This case study follows a small helical binder designed against an MPN domain-containing protein from Candidatus Paceibacterota. MPN domains are a widespread fold, and some members are metal-dependent proteases. All structures and outcomes here are computed, not measured. A structure prediction model scores each interface, and every stated effect on binding is a call based on that score.

Target sequence: MAKQKPRLREKLKAMGLSNLTDQELCTLILGSGTKRCHVKTLAKKFLQKFPLQNLHQTPVKELTQLAGIGTAKATKLLAGVELGRRNALPPIQKILSPNQALTHLQDLRDKTKEHTVCLYLNARSELLKIETVAIGGLNYSLMEPKEILSSALTLPAAAFILAHNHPSGNANPSDADKDSSQKLLKVSEQLGIRFLDHLIIAKQTHFSFQEAGLLS

Starting design: MTREEKIEALKEELRRRKKTRYRYARFLIEEALRAVERGNFEDAFYLLRDVAEILRRDGEELLELLEEVVR

The two are predicted to dock like this:
């Protein structure tokens, strides 16, 4: 019976749990493989078939259908997940890219009026608040620094991402969008609050000022 | 998409990345510097780990575009 190598436990001691991959954590929980399958390979196969997000809802019977996973291994995996789930803090929602910001903004794609939304972040890029800062029925909604930055100063936030939708389906920025973003960038820099990105969201596309080099 | 179209898409993305200021990563580098200055090396570690993830993801996206051209 294959056993977990001492190297993984030594990695844990040296670097802590947060530096282990999901596969490495699963390997630790499984403990051993089978005669036909090394524990590391077994862990990889398990995670490919059973995504962690849904694991707590998966019956033992379903887990044991994977070769190499018997009742003992399945119950250990489920017990570990359940202990974690019962004691988890709310998920930390980091925003490290335009795509991660977009996951919070999908409802804007279908709005018929222009909504200006701000994602406020702490010094670790963790989401503090999503705030609608303007709803316009007009094609030229202004992004006034006062409305956007007042919440940042109160939270406080270290950074923010601005977003608005274009109901037209065209994600390209207007000259007004560019001018307003330049004004906001100047004021935010003076206040020491980082304006990370301006996202324009259309029904099927988006535009990132940061990616286009328009917040230089 | 034809091969020529894939090449043009890759060129356009490379031009865009030349303009990118990596503001998400630069923000975290600035915060990591402040954490080091305060002696909070644990915070600095996690901030820089996130910087590494940003840069890795950017590089992987470019490699995926290149793979589409060569396939």
């Amino acid at each position: 019976m294959a056993k977990q190598k001492p190297r993984l436990r030594e990695k844990l001691k040296a670097m802590g749990l947060s530096n282990l991959t999901d596969q490495e954590l699963c390997t630790l929980i499984l403990g051993s493989g089978t005669k036909r399958c090394h524990v590391k390979t077994l862990a990889k196969k398990f995670l490919q078939k059973f995504p962690l997000q849904n694991l707590h809802q998966t019956p033992v019977k379903e887990l044991t259908q994977l070769a190499g996973i018997g009742t003992a291994k399945a119950t250990k995996l489920l017990a570990g997940v359940e202990l974690g789930r019962r004691n988890a803090l709310p998920p930390i929602q980091k925003i490290l890219s335009p795509n991660q910001a977009l996951t919070h903004l999908q409802d804007l794609r279908d709005k018929t009026k222009e909504h200006t939304v701000c994602l406020y972040l702490n010094a670790r890029s963790e989401l503090l608040k999503i705030e609608t800062v303007a709803i316009g029925g007009l094609n030229y909604s202004l992004m006034e620094p006062k409305e956007i930055l007042s919440s940042a100063l109160t939270l406080p936030a270290a950074a923010f991402i601005l977003a608005h939708n274009h109901p037209s389906g065209n994600a390209n920025p207007s000259d007004a969008d560019k001018d307003s973003s330049q004004k906001l960038l100047k004021v935010s820099e003076q206040l020491g609050i980082r304006f990370l990105d301006h996202l324009i969201i259309a029904k099927q596309t988006h535009f990132s000022f940061q990616e286009a080099g328009l917040l230089s | 998409m034809t091969r020529e179209e894939k090449i043009e898409a890759l060129k356009e993305e490379l031009r865009r990345r030349k303009k990118t200021r990596y503001r998400y990563a630069r923000f975290l580098i600035e915060e990591a510097l402040r954490a080091v200055e305060r002696g909070n090396f644990e915070d600095a570690f996690y901030l820089l780990r996130d910087v590494a993830e940003i840069l890795r993801r950017d590089g992987e996206e470019l490699l995926e575009l290149l793979e589409e051209v060569v396939r």

The starting binder is modelled with its second and third helices against the target. On helix 2, Y24 sits among the target's L96, S97, P98, I161 and L196 and hydrogen-bonds to its D197. Beside it, F27 fills a patch formed by the target's A123, A158, A159, R194 and L196, while R23 reaches the backbone of the target's F195 and L215. E30 pairs with the target's R194. On helix 3, D43 and D50 form salt bridges with the target's R124 and K94, L47 rests against R124, and I54 meets L96. At the end of helix 1, R16 and K19 touch the target's E211 and A212.

### L28V/E30D

This variant trims two helix 2 side chains, and computed binding is essentially unchanged. The best design so far remains the starting one. L28 lies against the target's R124; V28 makes only light contact with L96 and S125. D30 keeps the salt bridge to the target's R194, probably because the negative charge is preserved.

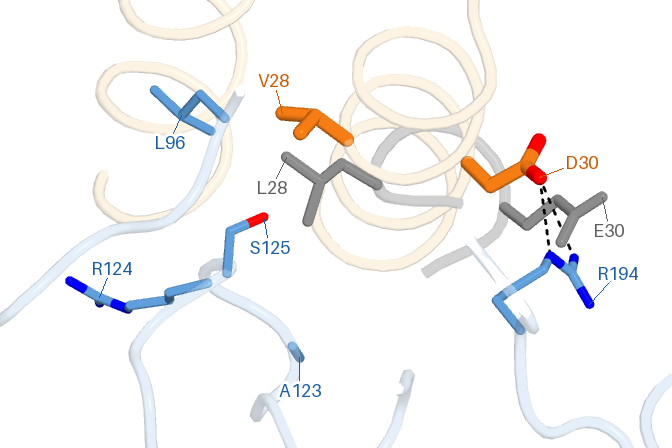
L28V/E30D beside the target's L96, R124, S125 and R194, with old side chains gray, new ones orange and target residues blue. Only one of the repeated predictions is pictured each time, with dashes for its possible hydrogen bonds; some don't hold up in repeat predictions, and the text doesn't count them.

### R21K/L28M/D43N

Here a loop residue, a helix 2 residue and a helix 3 residue change together, and computed binding goes down sharply. The variant is set aside. Before the change, R21 grazes the target's Q210 and S216, L28 covers R124, and D43 pairs with R124. The model no longer places the variant reliably, so its new contacts cannot be read. Losing the charge of D43 may contribute, but the mutations cannot be separated.

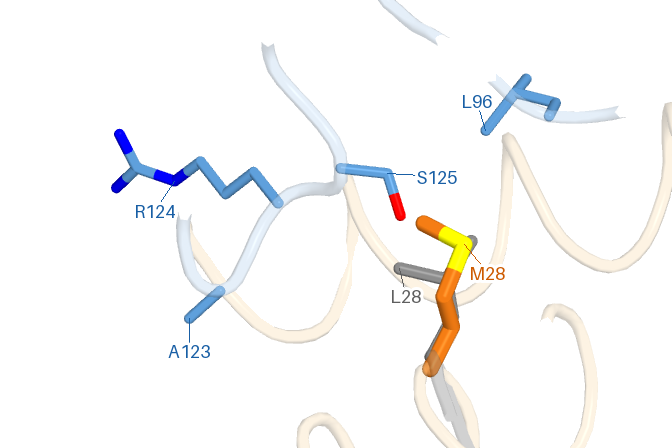
L28M, laid onto the earlier design's pose, near the target's L96, A123, R124 and S125.

### R21Y/F27D/L28A

Again tested on the starting design, this trio is expected to reduce affinity by a large margin, and it is not kept. F27 is buried against the target's A123, A158, A159, R194 and L196, and L28 leans on R124. The predicted placement becomes unreliable. A likely contributor is F27D, which puts a charged group where a greasy ring met mostly nonpolar residues.

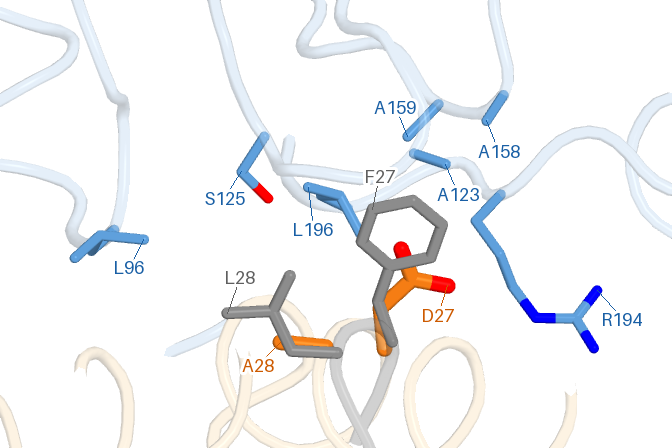
F27D/L28A, laid onto the earlier design's pose, near the target's A123, A158, A159, R194 and L196.

### K19F/Y24S/F45I

This variant changes the end of helix 1, the middle of helix 2 and helix 3. Computed binding goes down, and the starting design still leads. K19 touches the target's A212, while F45 has no steady contact. Y24 has the most to lose: serine is too small to replace its broad contact around the target's L96, P98 and I161. That is a plausible reason, though the model gives no dependable view of the new interface.

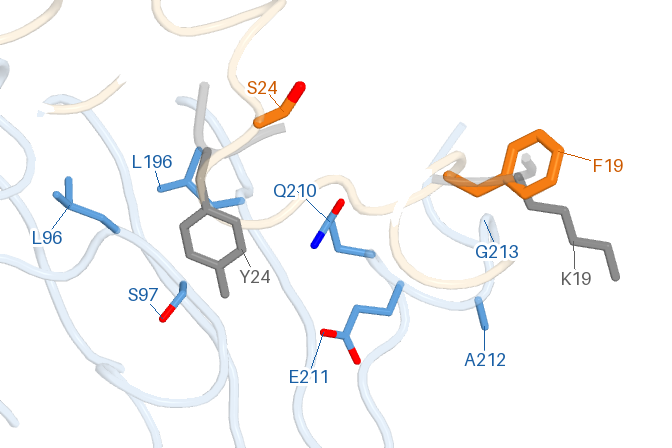
K19F/Y24S, laid onto the earlier design's pose, near the target's L96, S97, L196, Q210 and A212.

### E30I/D43H/R49I

Two acids and an arginine are replaced, and the predicted affinity falls. The variant is dropped. E30 and D43 had paired with the target's R194 and R124, whereas R49 had no steady contact. Neither isoleucine nor histidine supplies the negative charge those arginines were facing, which probably hurts. The variant's own contacts are too uncertain to confirm it.

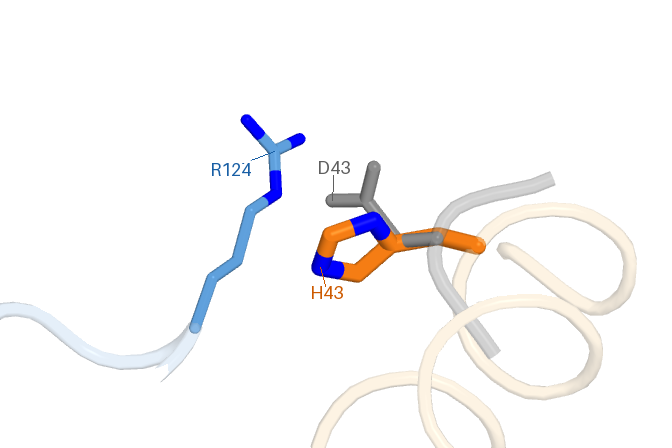
D43H, laid onto the earlier design's pose, beside the target's R124.

### D43N/L47N

With two asparagines on helix 3, computed binding holds level, so the starting design stays in place. N43 loses the salt bridge and only skims the target's R124. N47 still lies against R124, and its side chain now hydrogen-bonds to the backbone of A123. R23 also loses its contact with L196. The gain and the losses may offset each other.

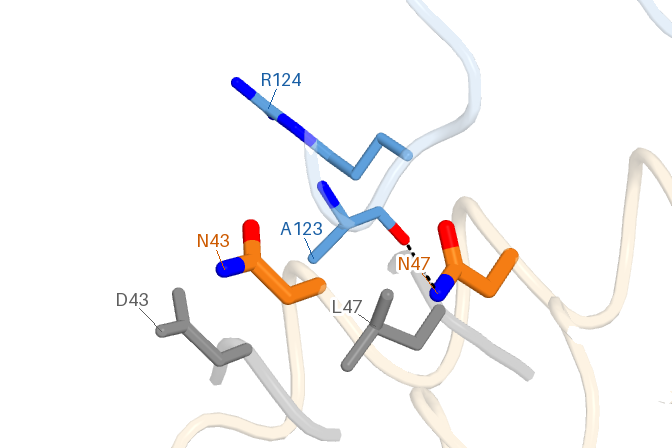
D43N/L47N beside the target's A123 and R124.

### L47N/R71S

This variant pairs the same change at position 47 with one at the binder's last residue, and it is expected to enhance affinity. It becomes the best design so far. N47 gives up the contact with the target's R124 but hydrogen-bonds to the backbone of A123, a polar partner that leucine's side chain could not engage. Position 71 has no steady contact before or after, so its share is unknown.

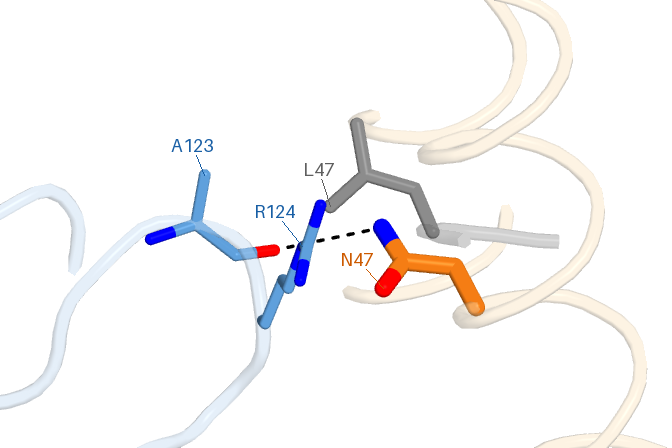
L47N beside the target's A123 and R124.

### Y22N/D43N/D50S

Built on the L47N/R71S design, this variant makes three polar replacements, and computed binding goes up strongly. It is the new best design so far. N22 loses a backbone hydrogen bond to the target's Q210. N43 and S50 exchange salt bridges for hydrogen bonds to R124 and K94, and S50 still touches L96. Nearby, E42 now pairs with R124 and bonds through its backbone to N19, while Y46 meets E126. Contacts from R16 and K19 disappear. Perhaps with N43 uncharged, R124 is freer to pair with E42, but the mutations act together.

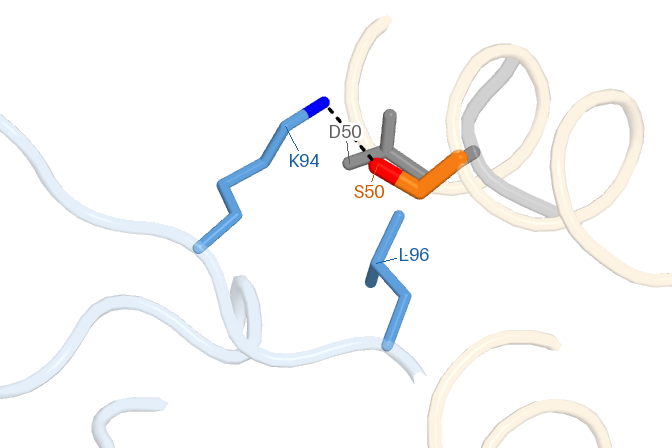
D50S beside the target's K94 and L96.

### R23L/E30V/F41L

Two charged residues and a phenylalanine become aliphatic, and the modelled affinity drops. The previous best is retained. L23 keeps its backbone hydrogen bond to the target's Q210 but loses the side-chain bonds to the backbone of F195 and L215. V30 gives up the salt bridge with R194. Position 41 only grazes A14 either way. Aliphatic side chains cannot replace these polar interactions, a reasonable explanation for the drop.

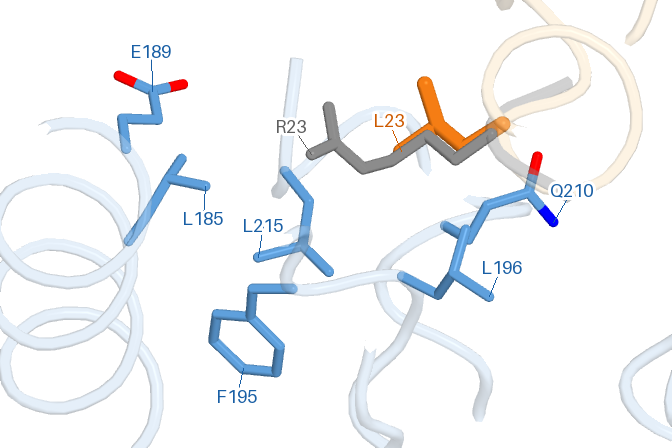
R23L near the target's F195, L196, Q210 and L215.

### E42L/N47D/I54S

All three mutations lie on helix 3, and computed binding falls steeply. The variant is not carried forward. E42 had touched the target's M15 and G16, hydrogen-bonded to S18 and N19, and paired with R124; L42 has no steady contact. D47 trades the bond to A123's backbone for a salt bridge with R124, and S54 still meets L96. The new salt bridge evidently does not make up for the other changes, among which the loss of E42's charge is a likely factor.

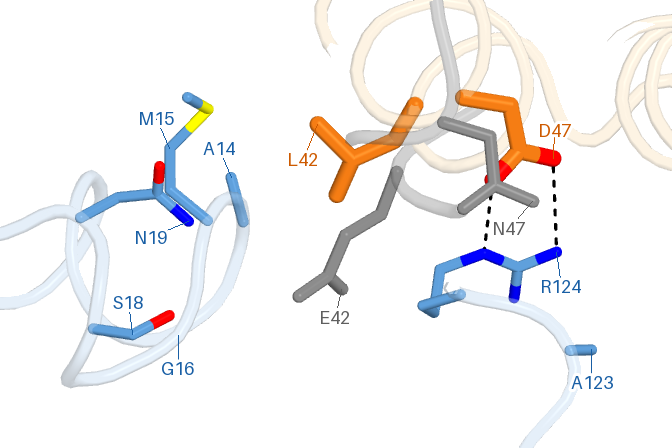
E42L/N47D near the target's M15, S18, N19, A123 and R124.

### F27Y/L28I/Y46W

These are conservative-looking swaps, yet they are expected to reduce affinity greatly, and the best design so far is unchanged. Y27 gains a hydrogen bond to the backbone of the target's N122 but loses touch with A123 and A158. I28 shifts from R124 to S125. W46 no longer reaches E126, and E42 loses its salt bridge with R124. The added hydroxyl may fit poorly in the mostly nonpolar site around F27, though all three changes could matter.

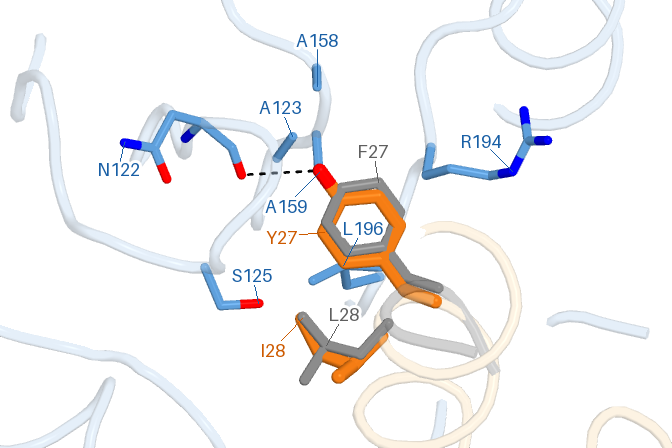
F27Y/L28I near the target's N122, A123, S125, A158 and R194.

### K11A/R56P/E60Q

Helix 1 and helix 4 change here, at positions that have no steady contact with the target before or after. Computed binding goes up, and this variant becomes the best design so far. The contacts do not explain the gain, nor do they show which mutation matters.

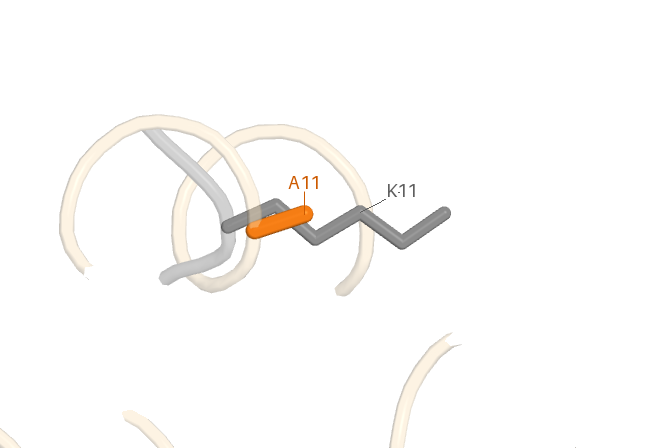
K11A on helix 1, with no target residue close enough to be drawn.

### F45W/Y46F/S50F

Three helix 3 positions take on aromatic side chains, and the predicted affinity decreases. The preceding best stands. W45 extends its contact from the target's M15 to K11 and N19. F46, however, loses S18 and K94 and the hydrogen bond to E126, and F50 touches K94 without bonding to it. Phenylalanine has no hydroxyl with which to keep those polar bonds, which may outweigh the wider contact of W45.

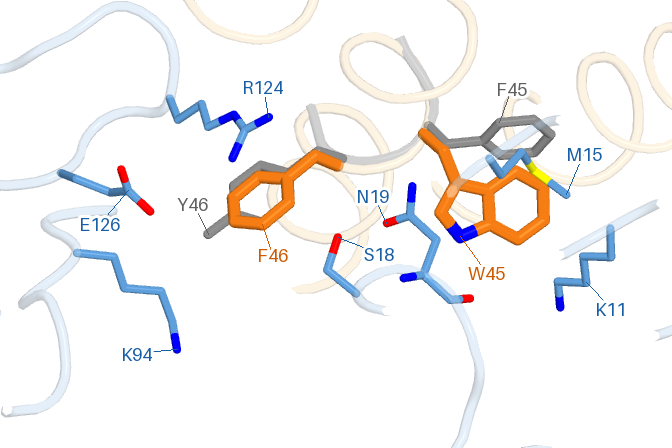
F45W/Y46F near the target's K11, M15, N19, R124 and E126.

### Y24W/E42Y/E53D

This set enlarges one aromatic, replaces one acid and shortens another. Computed binding goes down by a wide margin, and nothing is carried forward. W24 still covers the target's L96, P98 and I161 but loses D197 and Q210. Y42 keeps its neighbors M15, G16, S18 and N19 but not the salt bridge with R124. D53 no longer pairs with K94, perhaps because it is shorter. Several polar links vanish together, so no single culprit emerges.

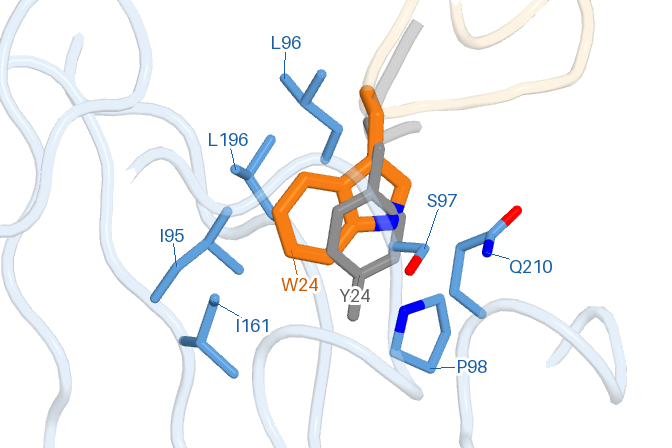
Y24W near the target's I95, L96, P98, I161 and Q210.

### R23W/Y46A/S50R

With a bulkier residue on helix 2 and two changes on helix 3, a large loss of affinity is predicted. The variant is discarded. R23 had bonded to the backbone of the target's F195 and L215, Y46 had touched S18, K94, R124 and E126, and S50 had bonded to K94. The new arrangement is not modelled with confidence. R50 would bring positive charge towards K94, a plausible source of repulsion.

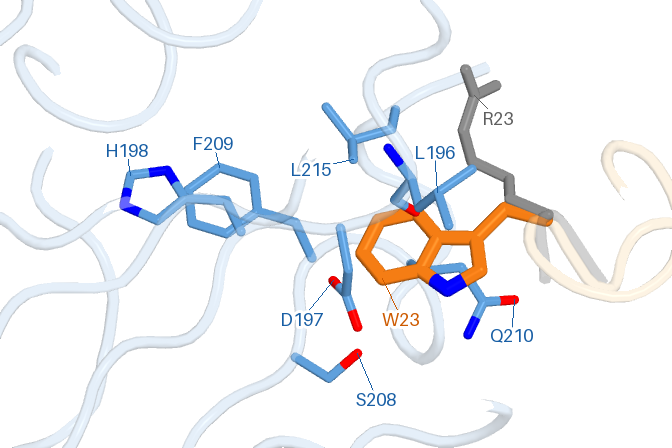
R23W, laid onto the earlier design's pose, near the target's L196, D197, Q210 and L215.

### R34E/F45Y/I54F

One charge is reversed and two nonpolar residues become other aromatics; computed binding goes down, leaving the best design so far in place. R34 sits near the target's like-charged R194, yet E34 makes no steady contact. Y45 keeps M15 and adds N19, F54 still meets L96, and L28 loses R124. These modest shifts do not clearly account for the decline.

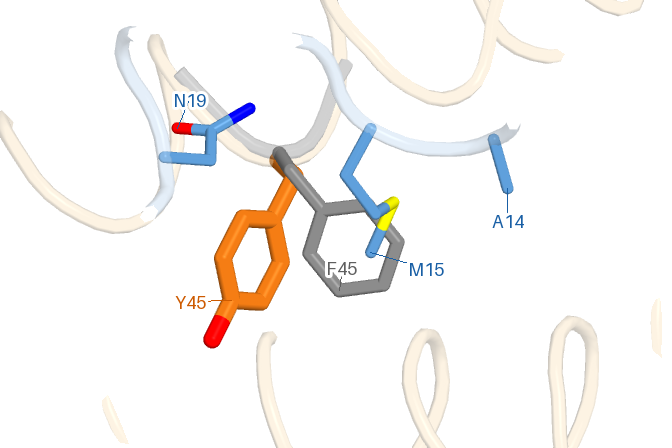
F45Y near the target's A14, M15 and N19.

### E31L/F41V/N43Q

This variant changes one residue on helix 2 and two on helix 3, and it is expected to reduce affinity. It is not adopted. L31 still lies against the target's A123, V41 grazes A14 as before, and Q43 keeps the hydrogen bond to R124. With the listed contacts preserved, the interface offers no clear reason for the loss.

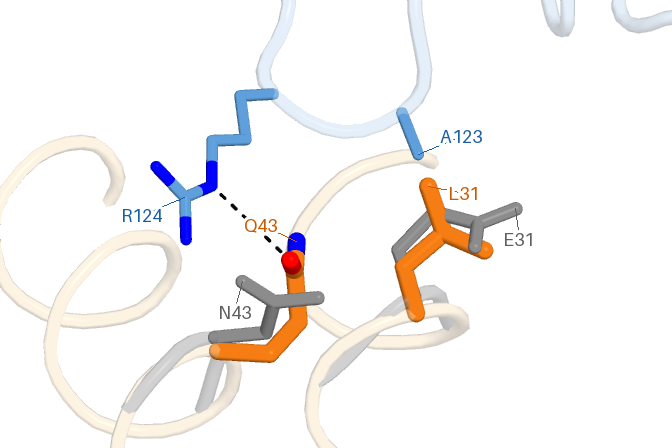
E31L/N43Q beside the target's A123 and R124.

### N22S/Y24K/E42K

A loop residue and two central contacts change, and computed binding drops severely. The best design so far is kept. N22 only brushes the target's Q210, but Y24 and E42 are both deeply engaged. The model loses a confident placement. K42 would set a positive charge where E42 had paired with the target's R124, which likely contributes.

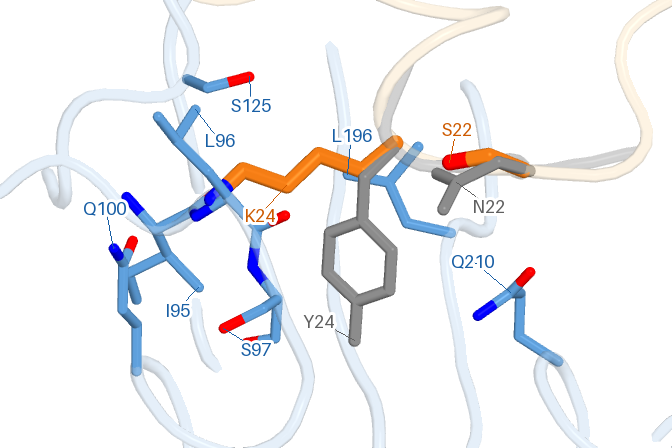
N22S/Y24K, laid onto the earlier design's pose, near the target's L96, S97, L196 and Q210.

### The final design and what this target wants

The overall best is the K11A/R56P/E60Q variant, which also carries L47N, R71S, Y22N, D43N and D50S. Its computed binding is far above that of the starting design.

Final design: MTREEKIEALAEELRRRKKTRNRYARFLIEEALRAVERGNFENAFYNLRSVAEILPRDGQELLELLEEVVS

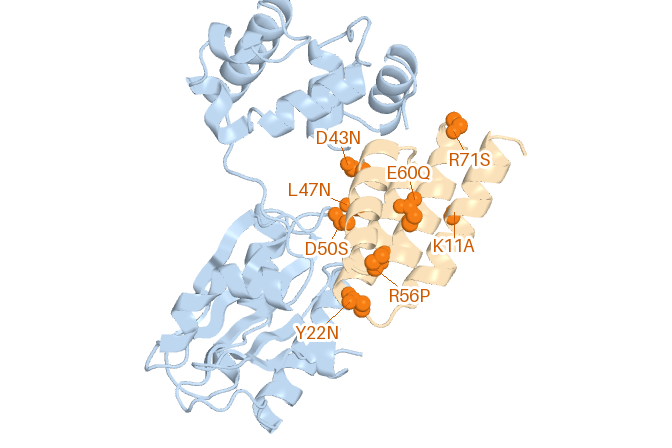
The whole final complex, with the target pale blue, the binder pale orange and the side chains that differ from the start shown as orange spheres.

The predictions favor a binder whose helix 2 offers aromatic rings to the target's nonpolar patches. Y24 belongs near L96, P98 and I161, with D197 as its polar partner; serine, tryptophan and lysine all appear in weaker variants. F27 suits the alanine-rich patch, where aspartate and tyrosine accompany large losses. R23 is best kept for the backbone of F195 and L215. Position 30 wants an acid facing R194: aspartate is tolerated, while isoleucine and valine coincide with losses. Position 28 is less clear, since valine appears without a penalty.

On helix 3, E42 should stay acidic to pair with R124, and Y46 should remain tyrosine, able to combine ring contact with hydrogen bonding. Small polar residues look suitable at 47 and 50, facing A123's backbone and K94. Asparagine at 43 is part of the strongest gain, but its effect depends on its companions. I54 is best left alone against L96.

What to avoid is charge or lost bulk at the aromatic sites, positive charge towards R124 and K94, and greasy replacements for the acids that meet arginines. Since most mutations were tested together, these remain tendencies rather than rules. Positions away from the interface also deserve attention, because changes there can raise computed binding for reasons the contacts do not show.